Side-chain swaps in a minibinder against a NERD domain-containing protein

The target is a NERD domain-containing protein from Alphaproteobacteria, and the sequence used may be one domain of it. Its binding site spans a set of β-strands, the neighboring helices and nearby loops.

Target sequence: MRFPWSGGRHPCLDLLVETSDTLIGVESKRYEPYRPKTPTALSEAYWRPVWGDSMKGYEGIRDSLRDGSLSFRHLDAAQLVKHAFGLRTAGHRAPEYTDKRPVLLSLFAEPDTWPSGRAVSRTQINAHRDEVRHFADRVAGDEVAFVWCSYSDVLKAWSRSGDERLISHAAAIVERFRLPVDYNSILAQEDG

The starting design is a 63-residue minibinder: MRIKIRLDPVPDDDDDGGDMVRATIFVYDDDDDDGKLVETVYLPNSPLVVLFFIFDVIVFYLN

Modelled complex:
């Protein structure tokens, strides 16, 4: 197996970014957080005593999901926990990733409308963002760093950069993904 | 399809090895454990530009 985060086919982590000191697993979601979900059970393999002393936040979420004391309606917390354990495993077992800091990056869209044109619930959008923050707080300080941002946050940073190519790219993404129209600060930066 | 991006600092001279990064894109088919190199791109060593490149890969390669 040459993909370091996959023990089988398609663990839902489609993009890996390797830098000189960091290994970043990227999870990107568009409409998935706002669809009805079937709860996912974690396999018993994730309770093996192999995660060291610096994954207590992720292990705590793992445990709380199973005993029902914690649940997420929009965030796929089980998937995030699996990916975090996968990244840690890759960093400890793969020679090419030795000494790299593992990072789990969650990128997500907050669309105004479904592809059908129906409005996406603003309540679900806000609830998802609150769940992301809650997850981040619980795993803060663990070996696998959890970072997150929305597509809009990225587009805003590009629009404010003053770089014409980044601004044009932001506009193309807004059009392609039909992102919220009232984010005019993303496209209407004065320095561009 | 799964994608790996590898970012390497570009050695230019002794003092400025961090000005540019080389981004190498590997594509992995579901049947193939060895990735295929499909592109090499040189980028400024800037977090915004690197994030642009990562997002470009997500939007235009994984959709």
């Amino acid at each position: 197996m040459r993909f370091p985060w996959s023990g089988g086919r398609h663990p839902c982590l489609d993009l890996l970014v390797e830098t000189s000191d960091t290994l970043i697993g990227v999870e990107s979601k568009r409409y998935e957080p706002y669809r009805p979900k079937t709860p996912t059970a974690l396999s018993e393999a994730y309770w093996r005593p192999v995660w060291g002393d610096s994954m207590k936040g992720y292990e705590g979420i793992r445990d709380s999901l199973r005993d029902g004391s914690l649940s997420f309606r929009h965030l796929d917390a089980a998937q995030l926990v699996k990916h975090a354990f996968g990244l840690r495993t890759a960093g400890h077992r793969a020679p090419e990733y030795t000494d790299k800091r593992p990072v789990l990056l969650s990128l997500f869209a907050e669309p105004d409308t479904w592809p059908s044109g129906r409005a996406v619930s603003r309540t679900q959008i806000n609830a998802h963002r609150d769940e992301v923050r809650h997850f981040a707080d619980r795993v803060a300080g663990d070996e696998v760093a959890f970072v997150w941002c929305s597509y809009s946050d990225v587009l805003k940073a590009w629009s404010r950069s003053g770089d014409e190519r980044l601004i044009s790219h932001a506009a193309a993404i807004v059009e392609r993904f039909r992102l919220p129209v009232d984010y005019n600060s993303i496209l209407a930066q004065e320095d561009g | 399809m799964r994608i790996k991006i590898r970012l390497d600092p570009v050695p230019d001279d002794d003092d400025d090895g961090g000005d540019m990064v080389r981004a190498t894109i590997f594509v992995y088919d579901d049947d193939d454990d060895d990735g295929k190199l499909v592109e090499t791109v040189y980028l400024p060593n800037s977090p915004l530009v690197v994030l642009f490149f990562i997002f470009d890969v997500i939007v235009f390669y994984l959709n």

At the outset, the binder's first strand pairs with the target backbone at Asp14, Leu16 and Glu18, while its helix lies on a largely hydrophobic surface that includes target Tyr151, Trp158, Ile173 and Phe177. All structures and binding changes come from a computational model's assessment of each interface, and none is measured. Each round alters the working design, the best variant so far, and is compared with it. Swaps always refer to binder residues.

The first round, Ile3Ala/Lys4Phe/Arg6Lys/Val59Phe, is expected to enhance affinity. On the binder's first strand, Ala3 keeps the backbone hydrogen bonds to target Asp14 and Leu16 but gives up packing against Leu15. Binder Lys4 forms a salt bridge with target Glu18 and a hydrogen bond to Tyr97; the phenylalanine replacing it rests against target Met1, Phe3, Pro4, Leu16 and Glu18. Binder Lys6 lies against target Glu18, which the arginine only grazes. In the helix, binder Phe59 extends the valine's contact with target Phe177 to Tyr151 and Ile173. Elsewhere, binder Phe26 and Tyr28 engage target Met1 and binder Arg2 meets target Asp14, while binder Phe52 leaves target Trp158. The new aromatic rings plausibly bury more nonpolar surface, but no swap can be credited alone. All four enter the working design.

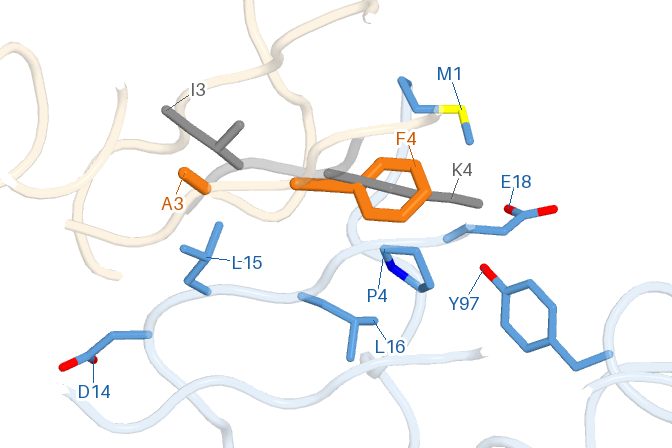
Lys4Phe and Ile3Ala, with old side chains in gray, new ones in orange and target residues, including Met1, Pro4, Leu16, Glu18 and Tyr97, in blue. Dashes in these pictures mark polar contacts in a single prediction; only those that persist from model to model count as bonds in the text.

With Val50Gly, the design is predicted to bind worse. The valine, in the binder helix, only brushes target Val17 and Ile24, and glycine makes no lasting contact. So little contact is lost that the cost may lie instead in glycine's flexibility, which tends to weaken helices. Valine stays.

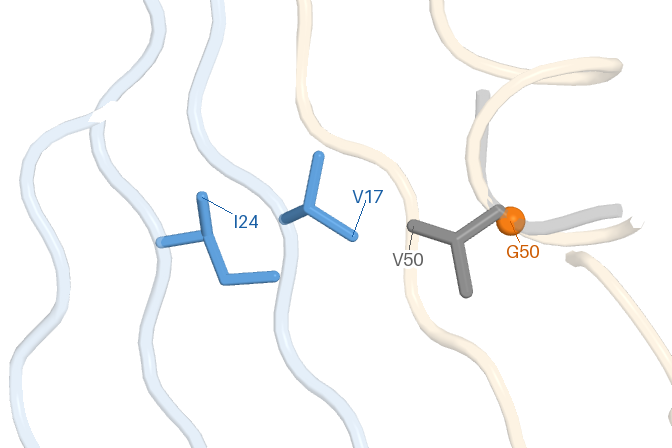
Val50Gly beside target Val17 and Ile24.

Asp34Ala is predicted to be tolerated, leaving binding about the same. The aspartate, in a binder loop, forms a salt bridge with target Arg2, whereas alanine just skims target Met1. Binder Asp33 loses its own bridge to target Arg2 as well. These charge pairs seem to contribute little, as is common where water competes for the charges. The swap is not carried forward.

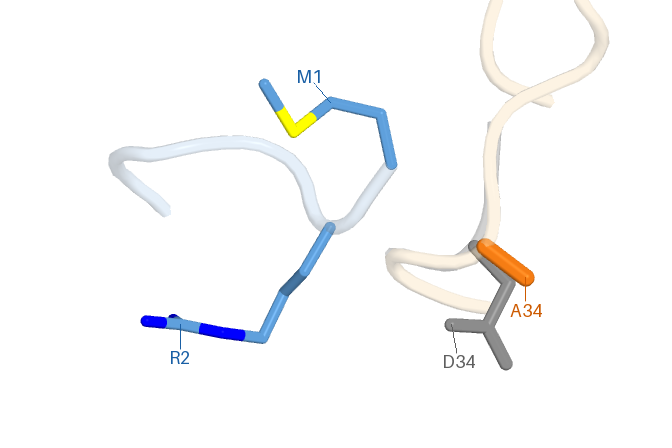
Asp34Ala with target Met1 and Arg2.

The next swap, Phe59Tyr, is predicted to destabilize the complex. From the binder helix, phenylalanine touches target Tyr151, Ile173 and Phe177, but tyrosine retains only Tyr151. Binder Leu43, Leu48 and Leu51 also lose contact with target Arg165, Leu166 and Trp158, respectively, although binder Phe52 regains that tryptophan. The added hydroxyl probably fits poorly in this nonpolar pocket and shifts the helix. The working design keeps Phe59.

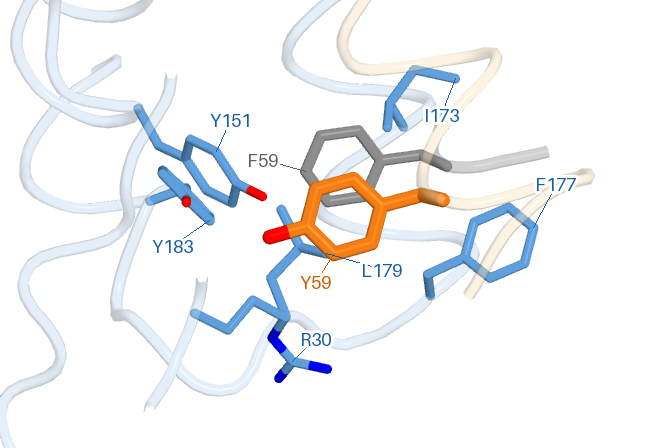
Phe59Tyr among target Tyr151, Ile173, Phe177 and Leu179.

Phe4Trp is expected to reduce affinity. On the first strand, tryptophan covers the same target residues as phenylalanine (Met1, Phe3, Pro4, Leu16 and Glu18) and adds a hydrogen bond to Glu18. Binder Asp34 loses its salt bridge with target Arg2, but that loss is tolerated in the Asp34Ala round. The contacts therefore do not explain the result, though the larger ring may fit less comfortably. Phenylalanine is retained.

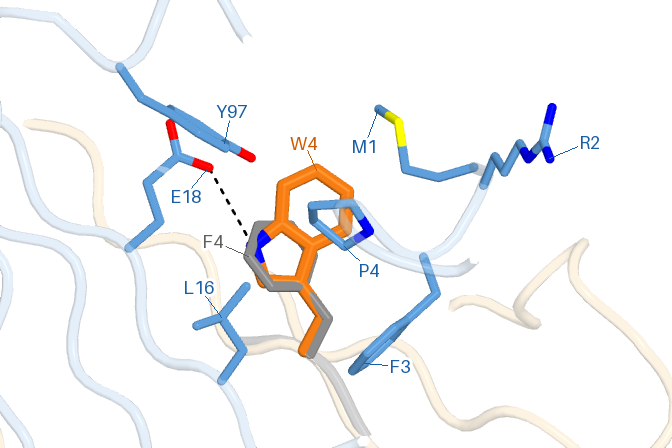
Phe4Trp with target Met1, Phe3, Pro4, Leu16 and Glu18.

Leu48Asp is predicted to be advantageous. Near the start of the binder helix, leucine lies against target Ala157, Trp158 and Leu166 and hydrogen bonds to Trp158 through its backbone. Aspartate also hydrogen bonds to Trp158 and still touches Leu166. Farther along the helix, binder Phe55 gains target Leu155, binder Ile58 gains target Tyr151 and binder Phe60 gains target Ala172, while binder Phe52 and Ile58 release target Leu166 and Ser28, respectively. A carboxylate can accept a hydrogen bond from an indole NH, and aspartate suits the first turn of a helix, so either property may help seat the helix. Asp48 joins the working design.

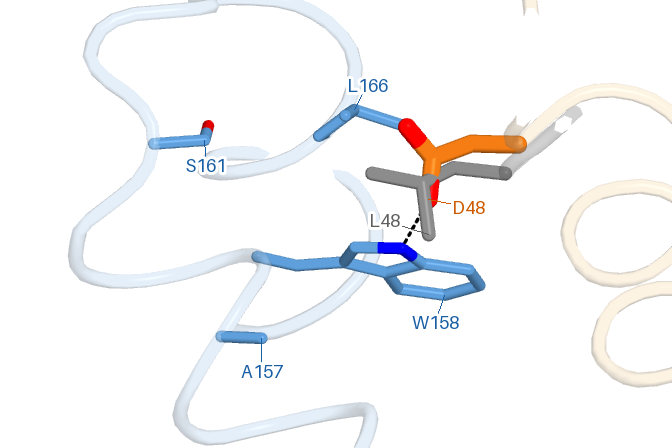
Leu48Asp near target Ala157, Trp158, Ser161 and Leu166.

The variant Phe26Tyr/Leu43Phe/Asp48Ser/Leu51Tyr is expected to be a far weaker binder. The tyrosines at binder positions 26 and 51 preserve contact with target Met1 and Trp158, respectively. On the third strand, however, binder Phe43 lacks the leucine's contact with target Arg165, and binder Pro44 loses it too. Binder Ser48 drops the hydrogen bond and scarcely reaches target Trp158 and Leu166, and the helix comes away from target Leu155 and Ala172. Loosening around the start of the helix is a reasonable explanation, but the swaps cannot be separated. None is kept.

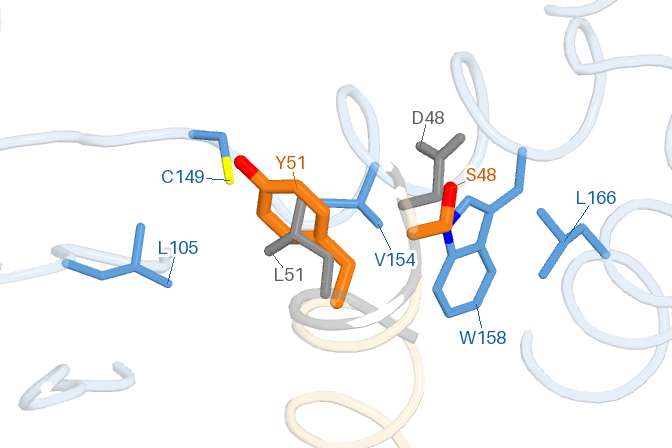
Leu51Tyr and Asp48Ser with target Val154, Trp158 and Leu166.

Met1Lys/Tyr28Phe/Asp48Asn/Leu51Ala is predicted to be severely damaging. The binder's first residue hardly meets target Asp14 in either form. On the second strand, binder Phe28 still lies on target Phe3 but, lacking a hydroxyl, loses the hydrogen bond to the backbone of target Met1. Binder Asn48 touches target Leu166 without bonding to Trp158, and the small binder Ala51 has little contact with that ring. Binder Ile54 also parts from target Leu15 and Val26. Losses at both the target's N-terminus and Trp158 may add up, and the working design is unchanged.

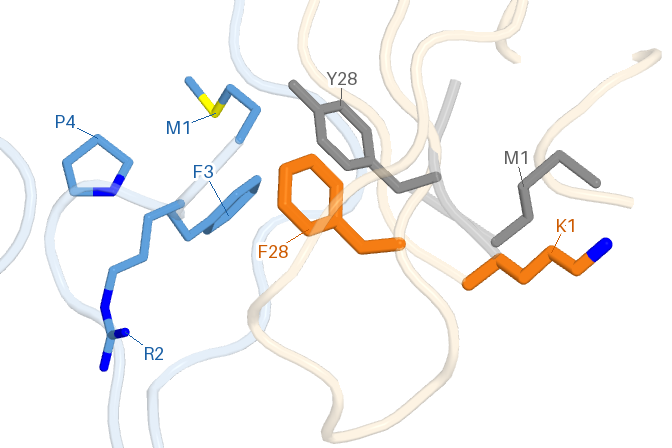
Binder swaps Tyr28Phe and Met1Lys with target Met1, Arg2, Phe3 and Pro4.

A reduction in affinity is expected from Phe52Met. In the binder helix, phenylalanine rests on target His169 and makes a backbone hydrogen bond to it. Methionine keeps both interactions and also reaches target Trp158, Arg165 and Leu166, while binder Ile58 moves from target Tyr151 to Ser28. Touching more residues need not mean a better fit: a flexible chain may be a poor substitute for a rigid ring against histidine. Phenylalanine remains.

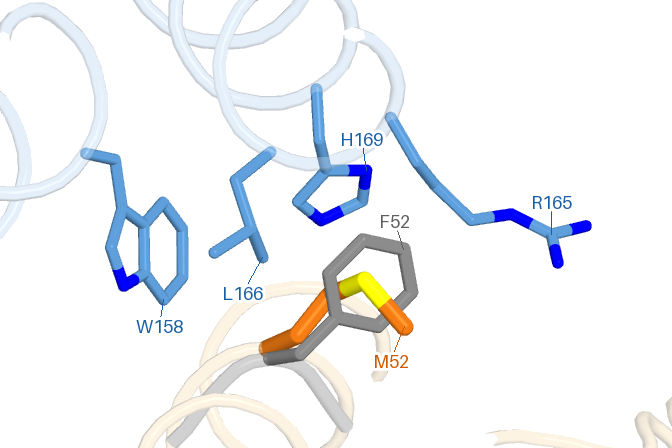
Phe52Met among target Trp158, Arg165, Leu166 and His169.

Val57Lys is predicted to destabilize the complex greatly. This helix valine makes only glancing contact with target Leu15, and lysine has no steady partner, so direct contacts do not account for the size of the effect. Elsewhere, binder Arg2 and Pro44 leave target Asp14 and Arg165, respectively, and binder Asp48 loses its hydrogen bond to target Trp158, although binder Phe52 and Phe55 pick up contacts. A charge here may disturb the binder's own packing and thus its seating on the target. The swap is discarded.

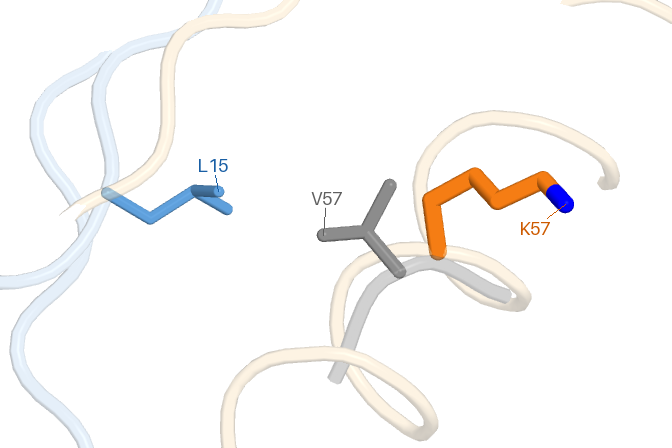
Val57Lys beside target Leu15.

The combination Ile5Val/Asp33Trp/Asp48Phe/Phe55Met is predicted to bind worse. Binder Val5 maintains the strand pairing but no longer reaches target Leu15. In the loop, binder Trp33 trades the salt bridge for packing against target Arg2, Phe3 and Trp5. Binder Phe48 lacks the hydrogen bond to target Trp158, and binder Leu51 leaves that ring. Binder Met55 touches the same hydrophobic cluster as the phenylalanine it replaces. A looser hold on target Leu15 and Trp158 could be responsible, although no swap is isolated. The set is not adopted.

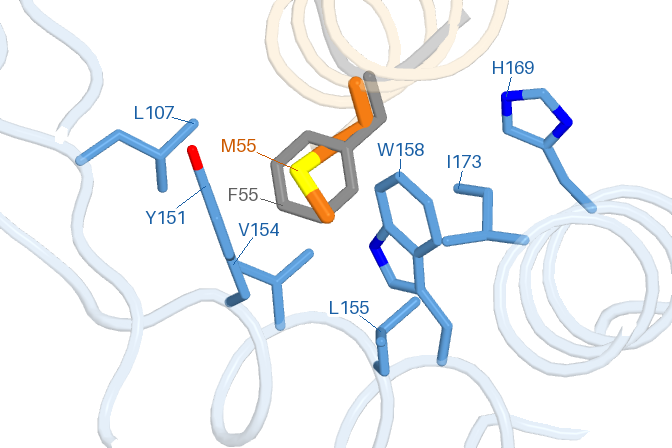
Phe55Met with target Leu107, Tyr151, Val154, Leu155, Trp158 and Ile173.

Arg2His/Lys6Ile/Asp48His/Ile58Phe is expected to reduce affinity sharply. In the working design, binder Arg2 lies against target Phe3 and Asp14, binder Lys6 forms a salt bridge with target Glu18, binder Asp48 bonds to target Trp158, and binder Ile58 sits against target Leu15 and Tyr151. The variant cannot be placed reliably on the target, so its contacts are unknown. Altering strand and helix together may disrupt too much, and the swaps are dropped.

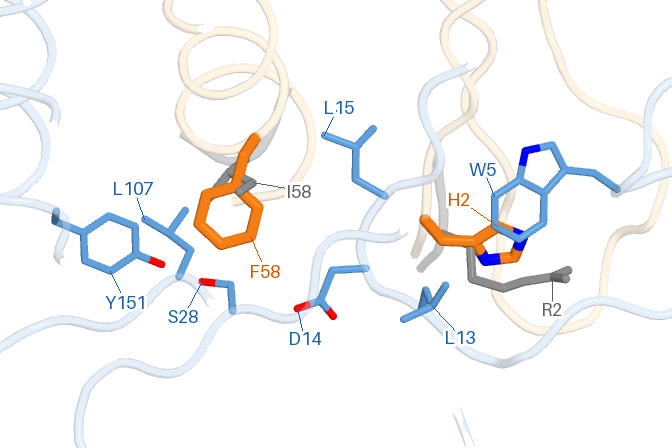
Ile58Phe and Arg2His with target Asp14, Leu15, Ser28 and Tyr151.

A weaker binder is expected from Phe4Val/Leu7Thr/Asp33Asn/Asn63Asp. Binder Val4 keeps target Met1 and Phe3 but falls short of Pro4, Leu16 and Glu18. Binder Thr7 and Asn33 retain their backbone hydrogen bonds while losing, respectively, contact with target Thr19 and the salt bridge to target Arg2. At the binder's C-terminus, Asp63 gains a salt bridge with target Arg30, but elsewhere the hydrogen bond from binder Asp48 to target Trp158 disappears. The new charge pair apparently does not offset the combined losses, and the working design stands.

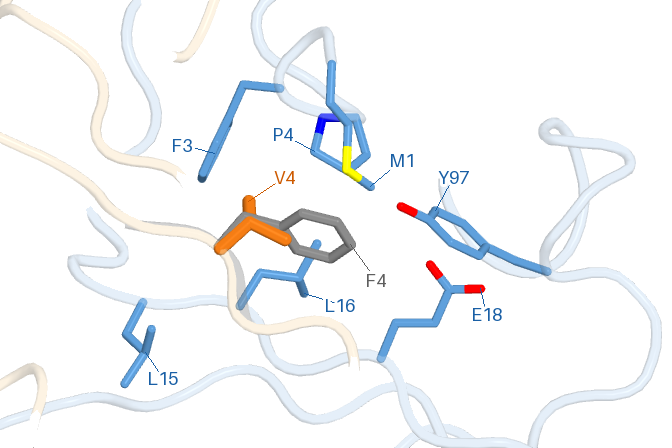
Phe4Val with target Met1, Phe3, Pro4, Leu16 and Glu18.

Phe26Trp is predicted to be neutral. Either ring on the binder's second strand rests against target Met1, and no other contact changes, which suggests that the extra bulk has room but nothing to add. Phenylalanine is kept.

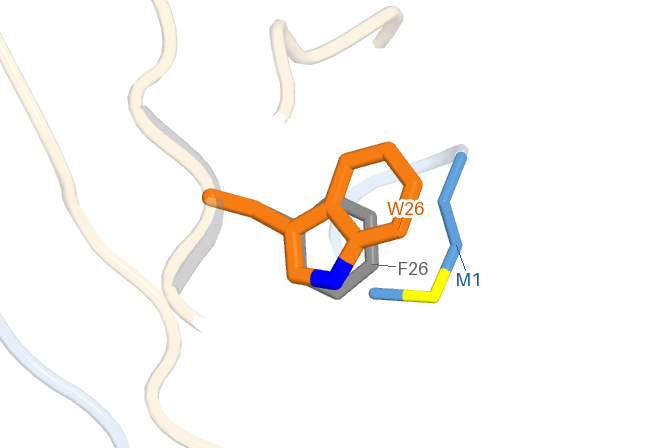
Phe26Trp beside target Met1.

With Phe60Glu, predicted affinity is essentially unchanged. Near the end of the binder helix, phenylalanine lies across target Ala172, Ile173 and Arg176. Glutamate instead forms a salt bridge with that arginine, and binder Ile58 loses contact with target Tyr151. The charge pair may roughly compensate for the lost packing. The swap is not taken up.

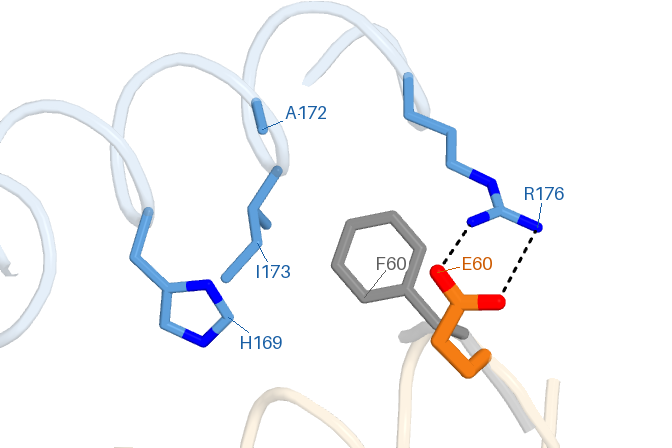
Phe60Glu near target His169, Ala172, Ile173 and Arg176.

The best design overall comes from the sixth round and carries Ile3Ala/Lys4Phe/Arg6Lys/Leu48Asp/Val59Phe. It is predicted to bind far better than the starting design, and its interface is modelled with confidence.

Final sequence: MRAFIKLDPVPDDDDDGGDMVRATIFVYDDDDDDGKLVETVYLPNSPDVVLFFIFDVIFFYLN

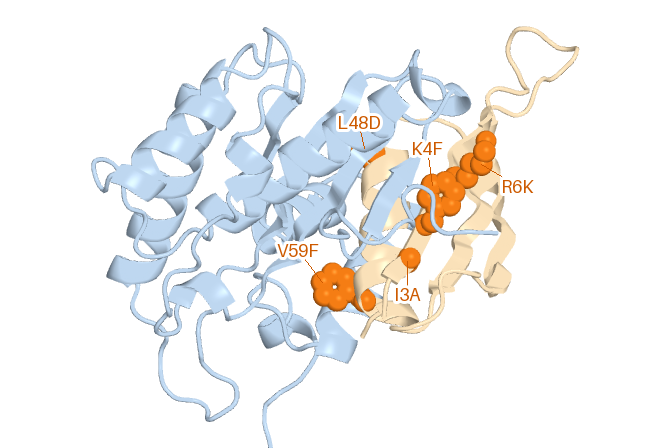
The final complex, with the target in pale blue, the binder in pale orange and side chains that differ from the start as orange spheres.

Against this target, the predictions favor a paired strand alongside a hydrophobic helix. Binder positions 3, 5 and 7 supply backbone hydrogen bonds to target Asp14, Leu16 and Glu18, with alanine sufficient for the pairing at position 3, and binder Lys6 adds a salt bridge to target Glu18. At position 4, phenylalanine covers the target's N-terminal residues and is preferred to tryptophan. Binder Tyr28 and an aromatic ring at position 26 hold the same segment.

In the binder helix, the predictions favor aspartate at position 48, hydrogen bonded to target Trp158, with binder Leu51 against the same ring; serine, asparagine, phenylalanine and histidine at 48 appear only in poorer variants that carry other swaps. Phenylalanine is preferred to methionine at 52 and to tyrosine at 59, while binder Ile54, Phe55 and Ile58 cover the nonpolar surface between the target's strands and helices. There is latitude for tryptophan at 26, alanine at 34 and glutamate at 60. The predictions argue against glycine at 50 and especially lysine at 57, even though these helix positions hardly touch the target.